The target is an AAA family ATPase from Verrucomicrobiae, possibly just one domain of it.

Target sequence: MRQCHVVSGPAGAGKSVSARQLAAELGACLIDSDIATERLVRAGLDLAGLDPDDRDSPAYKRAYRDAVYEAMFDIAVANLPQVPVVLAGPFTREGGEADWPARLEQRLGVRPVMHFVWCPPELRRERMIARGEERDRPKLRDWETYAASCREERPVWDHVYWTADL

Starting binder sequence: MAIRVLEAEETPDEIVLIVEFRGKTYEIEYNRRYRTVPVEPSEAVDLLVELIRLVRKGGISFEKLFERLAEEAR

This is the structural model for those sequences.
Amino acid sequence: MRQCHVVSGPAGAGKSVSARQLAAELGACLIDSDIATERLVRAGLDLAGLDPDDRDSPAYKRAYRDAVYEAMFDIAVANLPQVPVVLAGPFTREGGEADWPARLEQRLGVRPVMHFVWCPPELRRERMIARGEERDRPKLRDWETYAASCREERPVWDHVYWTADL
Amino acid sequence: MAIRVLEAEETPDEIVLIVEFRGKTYEIEYNRRYRTVPVEPSEAVDLLVELIRLVRKGGISFEKLFERLAEEAR
Repeated sequence: MRQCHVVSGPAGAGKSVSARQLAAELGACLIDSDIATERLVRAGLDLAGLDPDDRDSPAYKRAYRDAVYEAMFDIAVANLPQVPVVLAGPFTREGGEADWPARLEQRLGVRPVMHFVWCPPELRRERMIARGEERDRPKLRDWETYAASCREERPVWDHVYWTADL
Repeated sequence: MAIRVLEAEETPDEIVLIVEFRGKTYEIEYNRRYRTVPVEPSEAVDLLVELIRLVRKGGISFEKLFERLAEEAR
């Protein structure tokens, strides 16, 4: 039986850890937005003369956001006949869209189990600093602007709720 | 508004608690390997927020918090 799980949440909340746990427990294929297309996004931003670590600007969102998610869904559809799949990504806008799990069912052929991973923004900041990841640099460079753009509200659809330890 | 611990089981891999919070019963888990806290059922948002508040107030980890809560079950 193939299952699909979607793990959402803001940067630094621990999505990757929760997604790895689920994938290990299910024997699932893990498709993480920070892994799946990362090198192509960097290469494309470099070619355009843009910051290759940008993941939050309108320019990034116009060029890549939907394309990244669609690539992840294409890979999921190709694999769901054979193995369970865990999809991990921010999905911030989609958290406010009550019909999104139904649209995912249409897109994937199976209703996914939804997960939301969250912790307070100050803890997320601390985690990003400790990790030292280059793609987090724009957020940390102007934390107040980034934090003001975040949605701290839970998704409007049913989900398993998670947090992670430091 | 206290978390009341009804049952606790500790193993090398996890700490599992059955707790009562605001008149409802929840199962919460600390996974020692992944250092995660999944909370079921999904309507348990107020419990998750309270757990986070306790960690921040106490200046401790979730692992330590769960260990202390497990001791309170006794």

All structures here were computed, and every effect on binding is a judgment drawn from a predicted interface, not a measurement.

Putting histidine in place of the binder's Tyr30 was predicted to make binding far weaker. Tyr30, on the third strand, had rested against the target's Asp165 and made a hydrogen bond to it. With histidine, the binder could no longer be placed on the target with any confidence, so there were no new contacts to read. Histidine can form hydrogen bonds too, but it is shorter, and it may have lacked the reach of the tyrosine hydroxyl. The starting design remained the running best.

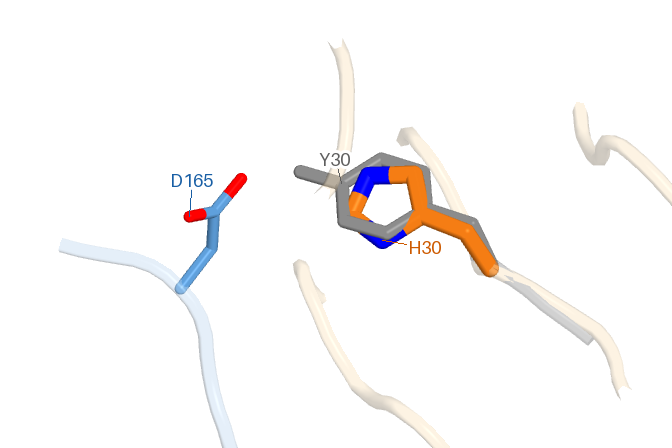
Histidine in place of Tyr30 near the target's Asp165, laid onto the earlier design's pose, with the old side chain gray, the new one orange and target residues blue. Each close-up shows one of several predicted models, with close polar atoms joined by dashes; the text counts only contacts that most of the models share.

A binder carrying valine in place of Thr36 and aspartate in place of Ser42 fell far short of the running best in predicted binding. Thr36, on the fourth strand, had packed against the target's Val17 and Trp162 while hydrogen bonding to Gln21, and Ser42, in the following loop, had lain against the target's His159. The variant gave no reliable pose. Valine has the shape of threonine without the hydroxyl, and aspartate introduces a charge, so either could have done the damage. Neither was kept.

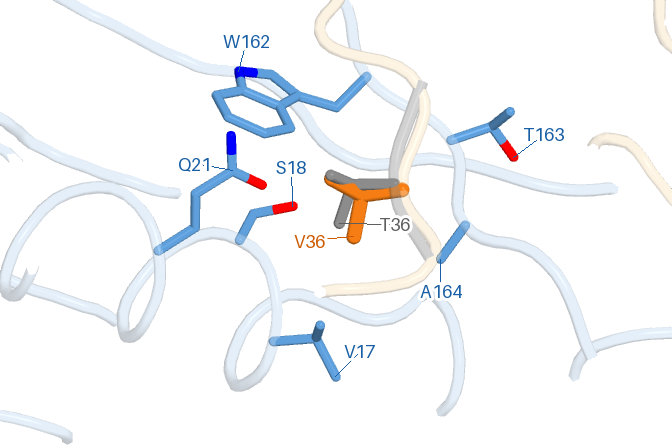
Valine in place of Thr36, laid onto the earlier design's pose, among the target's Val17, Gln21 and Trp162.

With arginine in place of Pro38, the computed outcome was strongly positive for binding. The binder's fourth strand paired with the target through backbone hydrogen bonds to Tyr161, Thr163 and Asp165, and Pro38, in the middle of that strand, had packed only on the target's Trp162. Arginine kept that contact, added packing on Val160 and reached a salt bridge with Glu25 on a target helix. The binder's Leu48 also came to rest on Trp162. Arginine seemed well suited here, with an aliphatic stem for the hydrophobic surface and a positive tip for the acid beyond it, and removing proline may also have eased the strand's geometry. This variant became the running best.

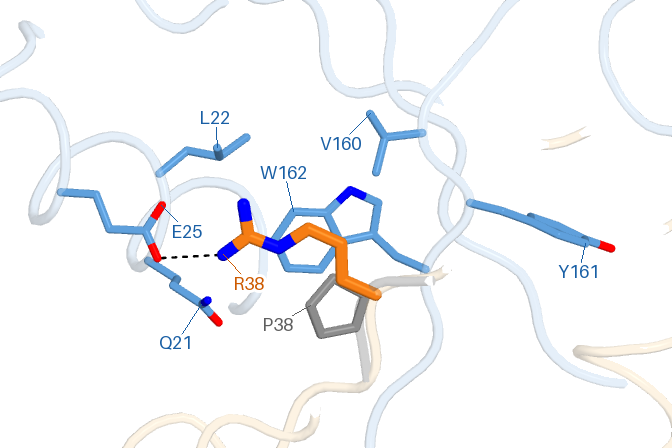
Arginine in place of Pro38, with the target's Glu25, Val160 and Trp162.

Per the model, proline in place of Arg35 probably lowered affinity for the target. At the start of the binder's fourth strand, Arg35 had held the target's Asp165 by a backbone hydrogen bond, packing and a salt bridge. Proline preserved the backbone bond and the packing but had no charge to offer. The binder's Phe62 also lost its packing on the target's Ala164 and its backbone hydrogen bond to Asp165. A new hydrogen bond from the binder's Glu29 to the target's Gln21 apparently did not make up for this loosening around Asp165, and Arg35 stayed.

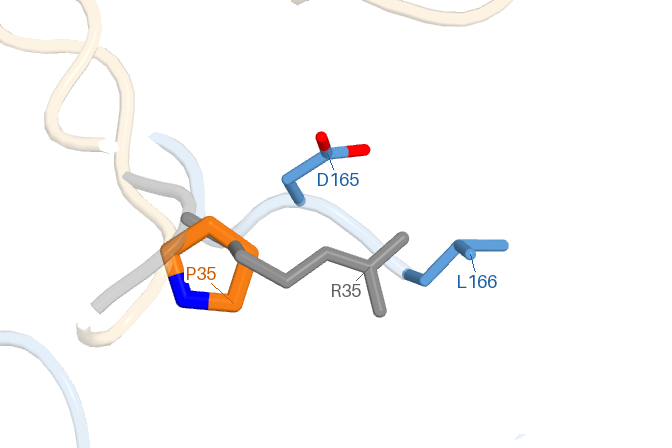
Proline in place of Arg35, beside the target's Asp165 and Leu166.

Isoleucine in place of Ala44 was expected to make binding much weaker. This residue sat in the binder loop before the first helix, where alanine had only grazed the target's Tyr161 and isoleucine only grazed Arg154. The binder even gained hydrogen bonds, from Glu29 to the target's Gln21 and a backbone one between Glu43 and the target's Arg154, so the contacts did not explain the drop. The loop may have had little room for a larger side chain. The substitution was dropped.

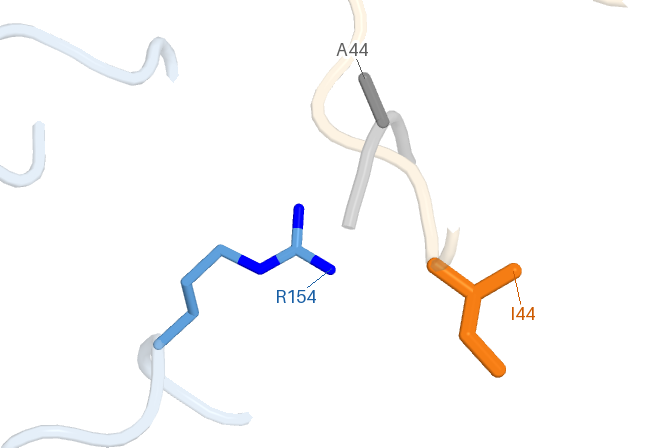
Isoleucine in place of Ala44 near the target's Arg154, with the old binder laid onto the new pose.

The variant with methionine in place of Ala44 and tyrosine in place of Arg56 underperformed the running best in modelled binding. Methionine, like isoleucine, merely brushed the target's Arg154. On the binder's first helix, Arg56 had been in marginal contact with the target's Pro120 and Leu123, and tyrosine packed properly on Leu123, but the binder's Val49 came away from the target's Trp118. The result fitted a preference for a small residue at position 44, although the tyrosine could also have been responsible. Both were discarded.

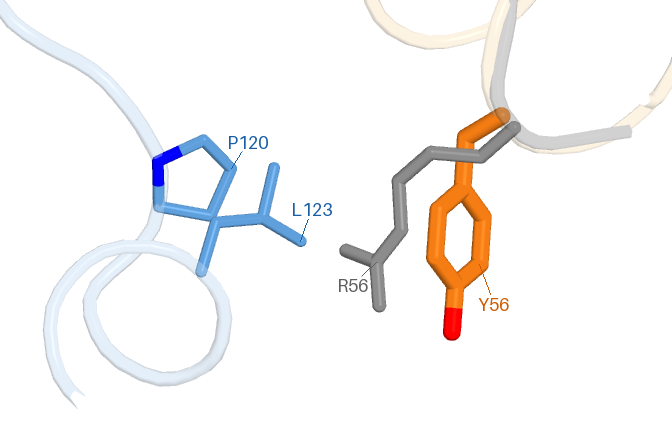
Tyrosine in place of Arg56, near the target's Pro120 and Leu123.

For isoleucine in place of Tyr34, the computed outcome was strongly negative for binding. From the binder loop just before the fourth strand, Tyr34 had lain across Val17, Arg20 and Gln21 on a target helix. With isoleucine, the model found no dependable arrangement of the two proteins. Hydrophobicity alone was apparently not enough, perhaps because a short, branched side chain could not cover the same surface as a flat ring. Tyrosine was retained.

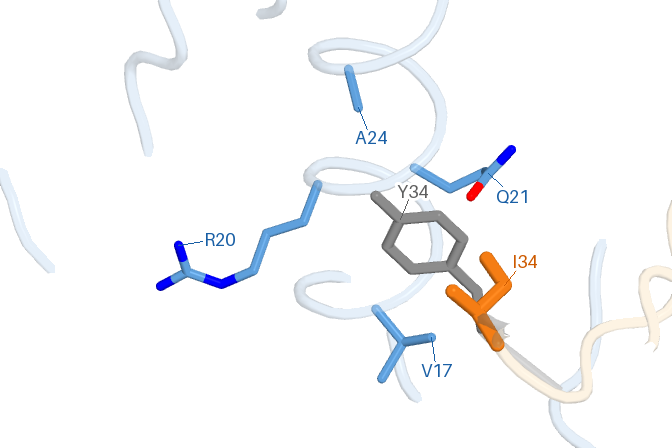
Isoleucine in place of Tyr34, with the target's Val17, Arg20 and Gln21.

According to the model, arginine in place of Tyr34 probably cut affinity sharply. The tyrosine's packing on the target's Val17, Arg20 and Gln21 again gave way to an uncertain pose. Arginine had length to spare, but it lacked the rigid aromatic face and would have brought a positive charge close to the target's Arg20. The running best was unchanged.

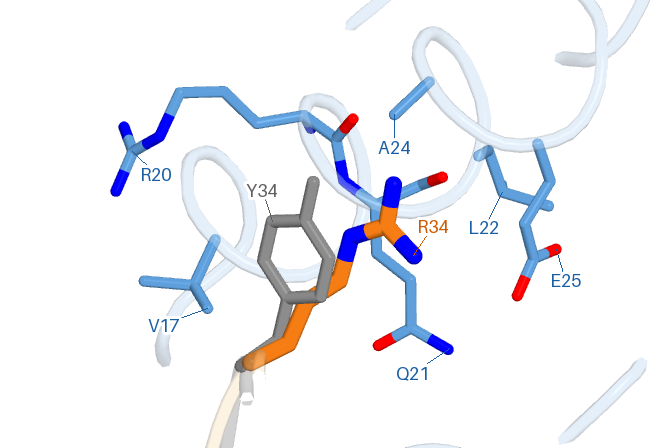
Arginine in place of Tyr34, laid onto the earlier design's pose, near the target's Val17, Arg20 and Gln21.

Introducing glutamine in place of Tyr34 was predicted to weaken binding greatly. Here the contacts could be read: glutamine still packed on the target's Gln21, but no longer on Val17 or Arg20. The loss spread, as the binder's Thr36 left the target's Val17 and its Leu48 left Trp162. With hydrophobic, charged and neutral polar replacements all faring poorly, the simplest inference was that the broad ring itself mattered and helped to seat its neighbors. Tyr34 stayed.

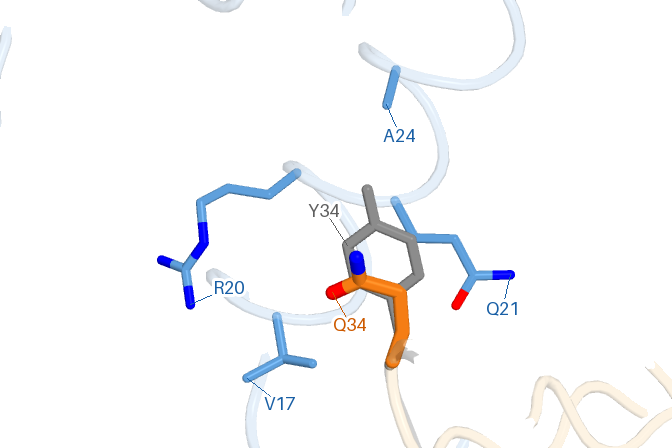
Glutamine in place of Tyr34, facing the target's Val17, Arg20 and Gln21.

A binder with aspartate in place of Glu43 roughly matched the running best in predicted binding. Both versions of this loop residue made only glancing contact with the target's Arg154. The substitution kept the negative charge and shortened a side chain that seemed to be contributing little, which would account for the lack of effect. It was not carried forward.

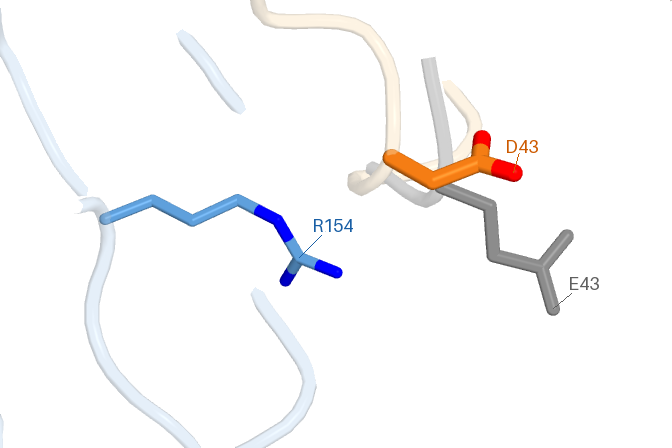
Aspartate in place of Glu43, near the target's Arg154.

With valine in place of Ile3 and arginine in place of Val49, the computed outcome was positive for binding. Binder position 3 had no persistent contact with the target before or after. Val49, on the first helix, had packed on the target's Trp118, and arginine held that packing while adding hydrogen bonds to Tyr161 and to the backbone of Glu152. As at position 38, a long side chain could cover an aromatic residue and still reach polar partners farther out. That made arginine the likelier source of the gain, though it was never tested alone. Both substitutions went into the new running best.

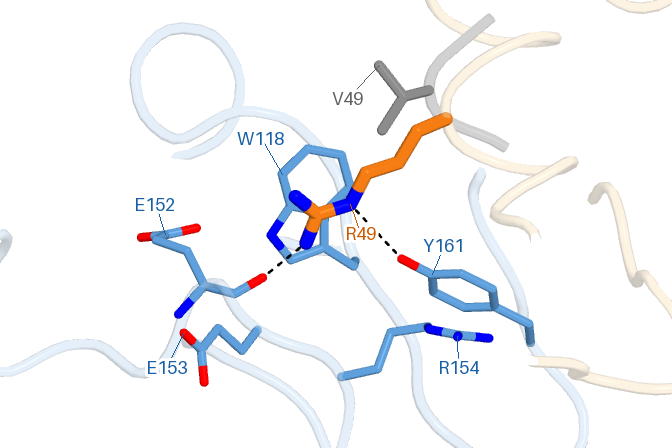
Arginine in place of Val49, with the target's Trp118, Glu152 and Tyr161.

Per the model, arginine in place of Glu63 probably reduced affinity. Glu63, on the binder's second helix, had been at the very edge of contact with the target's Asp165. Arginine made a backbone hydrogen bond to that residue but no salt bridge, while the binder's Arg35 lost both its salt bridge and its packing there, and Leu48 slipped off the target's Trp162. A positive charge near an aspartate looks attractive, but this aspartate already had a partner, which the second arginine may have repelled or displaced. Glu63 was kept.

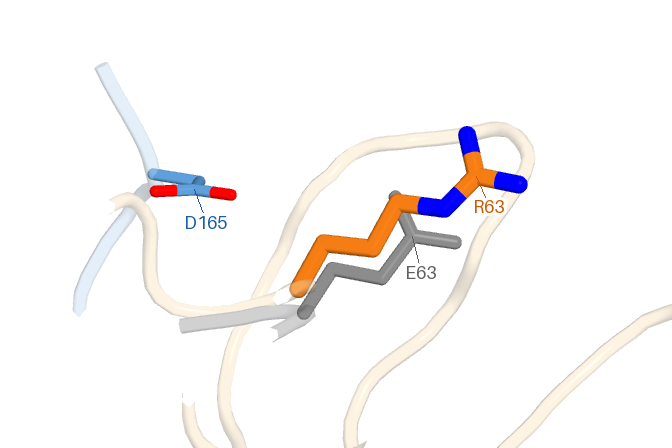
Arginine in place of Glu63, beside the target's Asp165.

Isoleucine in place of Tyr34, now on the binder that carried Val3 and Arg49, was predicted to make binding far weaker. Tyrosine had still been spanning the target's Val17, Arg20 and Gln21, and without it the pose was once more unresolved. The added hydrogen bonds from the binder's first helix apparently could not stand in for the ring, and the running best held.

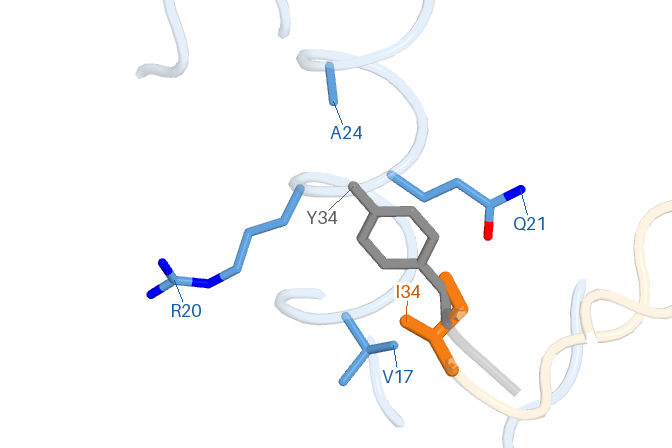
Isoleucine in place of Tyr34 in the updated binder, with the target's Val17, Arg20 and Gln21.

The variant carrying methionine in place of Thr36 and threonine in place of Glu40 did far worse than the running best in modelled binding. Methionine kept the packing on the target's Val17 and Trp162 and extended it to Thr163 and Ala164, but gave up the hydrogen bond to Gln21. At the other end of the binder's fourth strand, Glu40 had packed on the target's Val160, which threonine scarcely reached. The binder's first helix also loosened: Leu48 left the target's Trp162, Ile52 left Trp118, and Arg49 lost its bond to the Glu152 backbone. The bulkier methionine may have shifted the binder, but the two substitutions could not be separated, and neither was adopted.

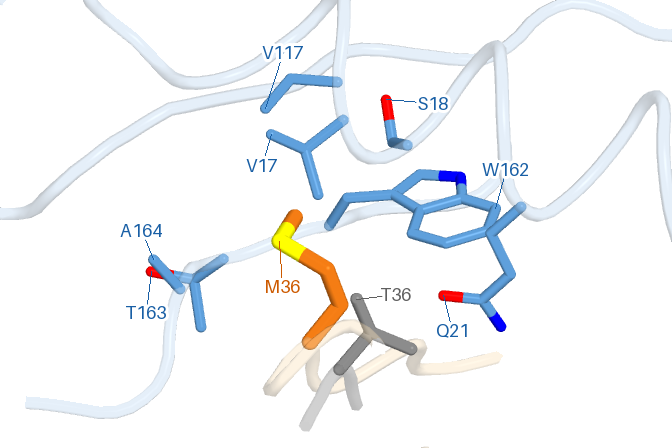
Methionine in place of Thr36, among the target's Val17, Gln21, Trp162, Thr163 and Ala164.

For glutamate in place of Lys57, the computed outcome was essentially flat for binding. Neither side chain, on the binder's first helix, made lasting contact with the target, which presumably was why even a reversal of charge went unnoticed. The running best kept its lysine.

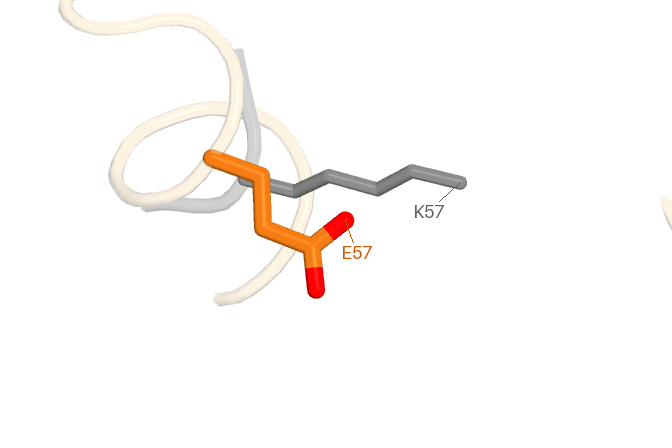
Glutamate in place of Lys57, with no target residue close enough to be drawn.

In the model, serine in place of Thr36 together with asparagine in place of Leu48 probably lowered affinity a great deal. Serine kept the hydrogen bond to the target's Gln21 and the packing on Trp162 but, lacking threonine's methyl, no longer touched Val17. Leu48, on the binder's first helix, had packed on the target's Tyr161, Trp162 and Thr163, whereas asparagine lost Trp162 and added a hydrogen bond to Tyr161. Elsewhere, the binder's Tyr34 lost the target's Val17, Ile52 lost Trp118, and Arg49 lost its bond to the Glu152 backbone. Both substitutions removed nonpolar surface, a plausible cause that could not be assigned to either alone. Neither was kept.

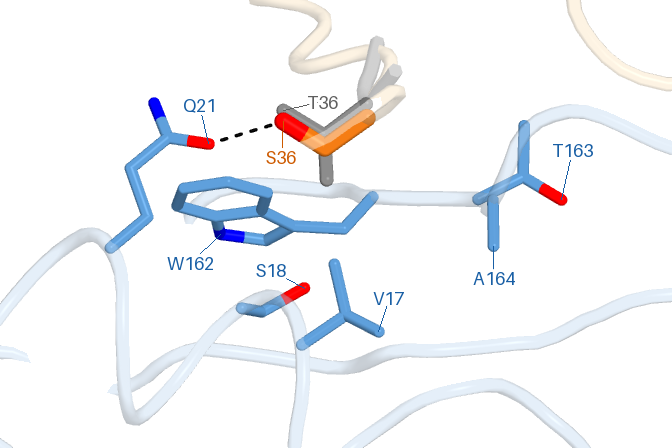
Serine in place of Thr36, with the target's Val17, Gln21 and Trp162.

The best design overall therefore had valine in place of Ile3, arginine in place of Pro38 and arginine in place of Val49. Its interface was modelled with confidence, and its predicted binding was far better than that of the start.

Final binder sequence: MAVRVLEAEETPDEIVLIVEFRGKTYEIEYNRRYRTVRVEPSEAVDLLRELIRLVRKGGISFEKLFERLAEEAR

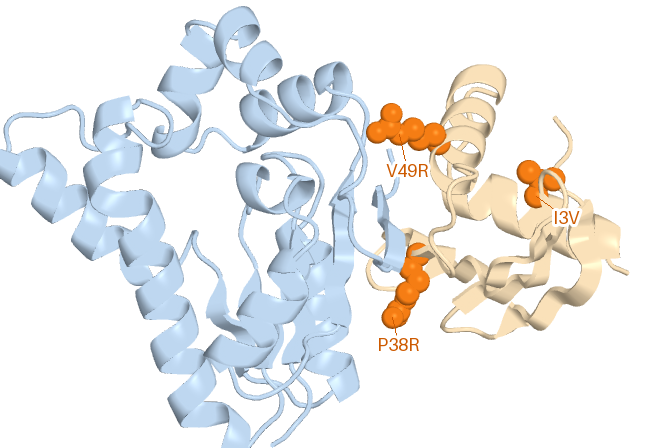
The whole final complex, with the target pale blue, the binder pale orange and the side chains that differ from the start shown as orange spheres.

For this target, the predictions favored a binder strand whose residues 35, 37 and 39 paired through the backbone with the target's Asp165, Thr163 and Tyr161. Around the target's Asp165, they favored tyrosine at binder position 30 and a salt-bridging arginine at 35, with Phe62 packed alongside. Against the target helix, they favored tyrosine at 34 to span Val17, Arg20 and Gln21, and arginine at 38 to cross Val160 and Trp162 and reach Glu25. Threonine at 36 offered both a methyl for packing and a hydroxyl for hydrogen bonding, though it was only ever replaced alongside another residue. On the binder's first helix, the favored design had hydrophobic Leu48 and Ile52 against the target surface formed by Trp118, Pro120 and Tyr161 to Thr163, and a long hydrogen bond donor, Arg49, reaching Tyr161 and the Glu152 backbone.

The predictions argued against losing either tyrosine, against proline at 35 or 38, against bulk at 44 and against a second arginine near the target's Asp165 at 63. They were indifferent to the changes tried at 43 and 57. Throughout, a new contact tended to pay off in the model only when the existing packing and salt bridges survived it.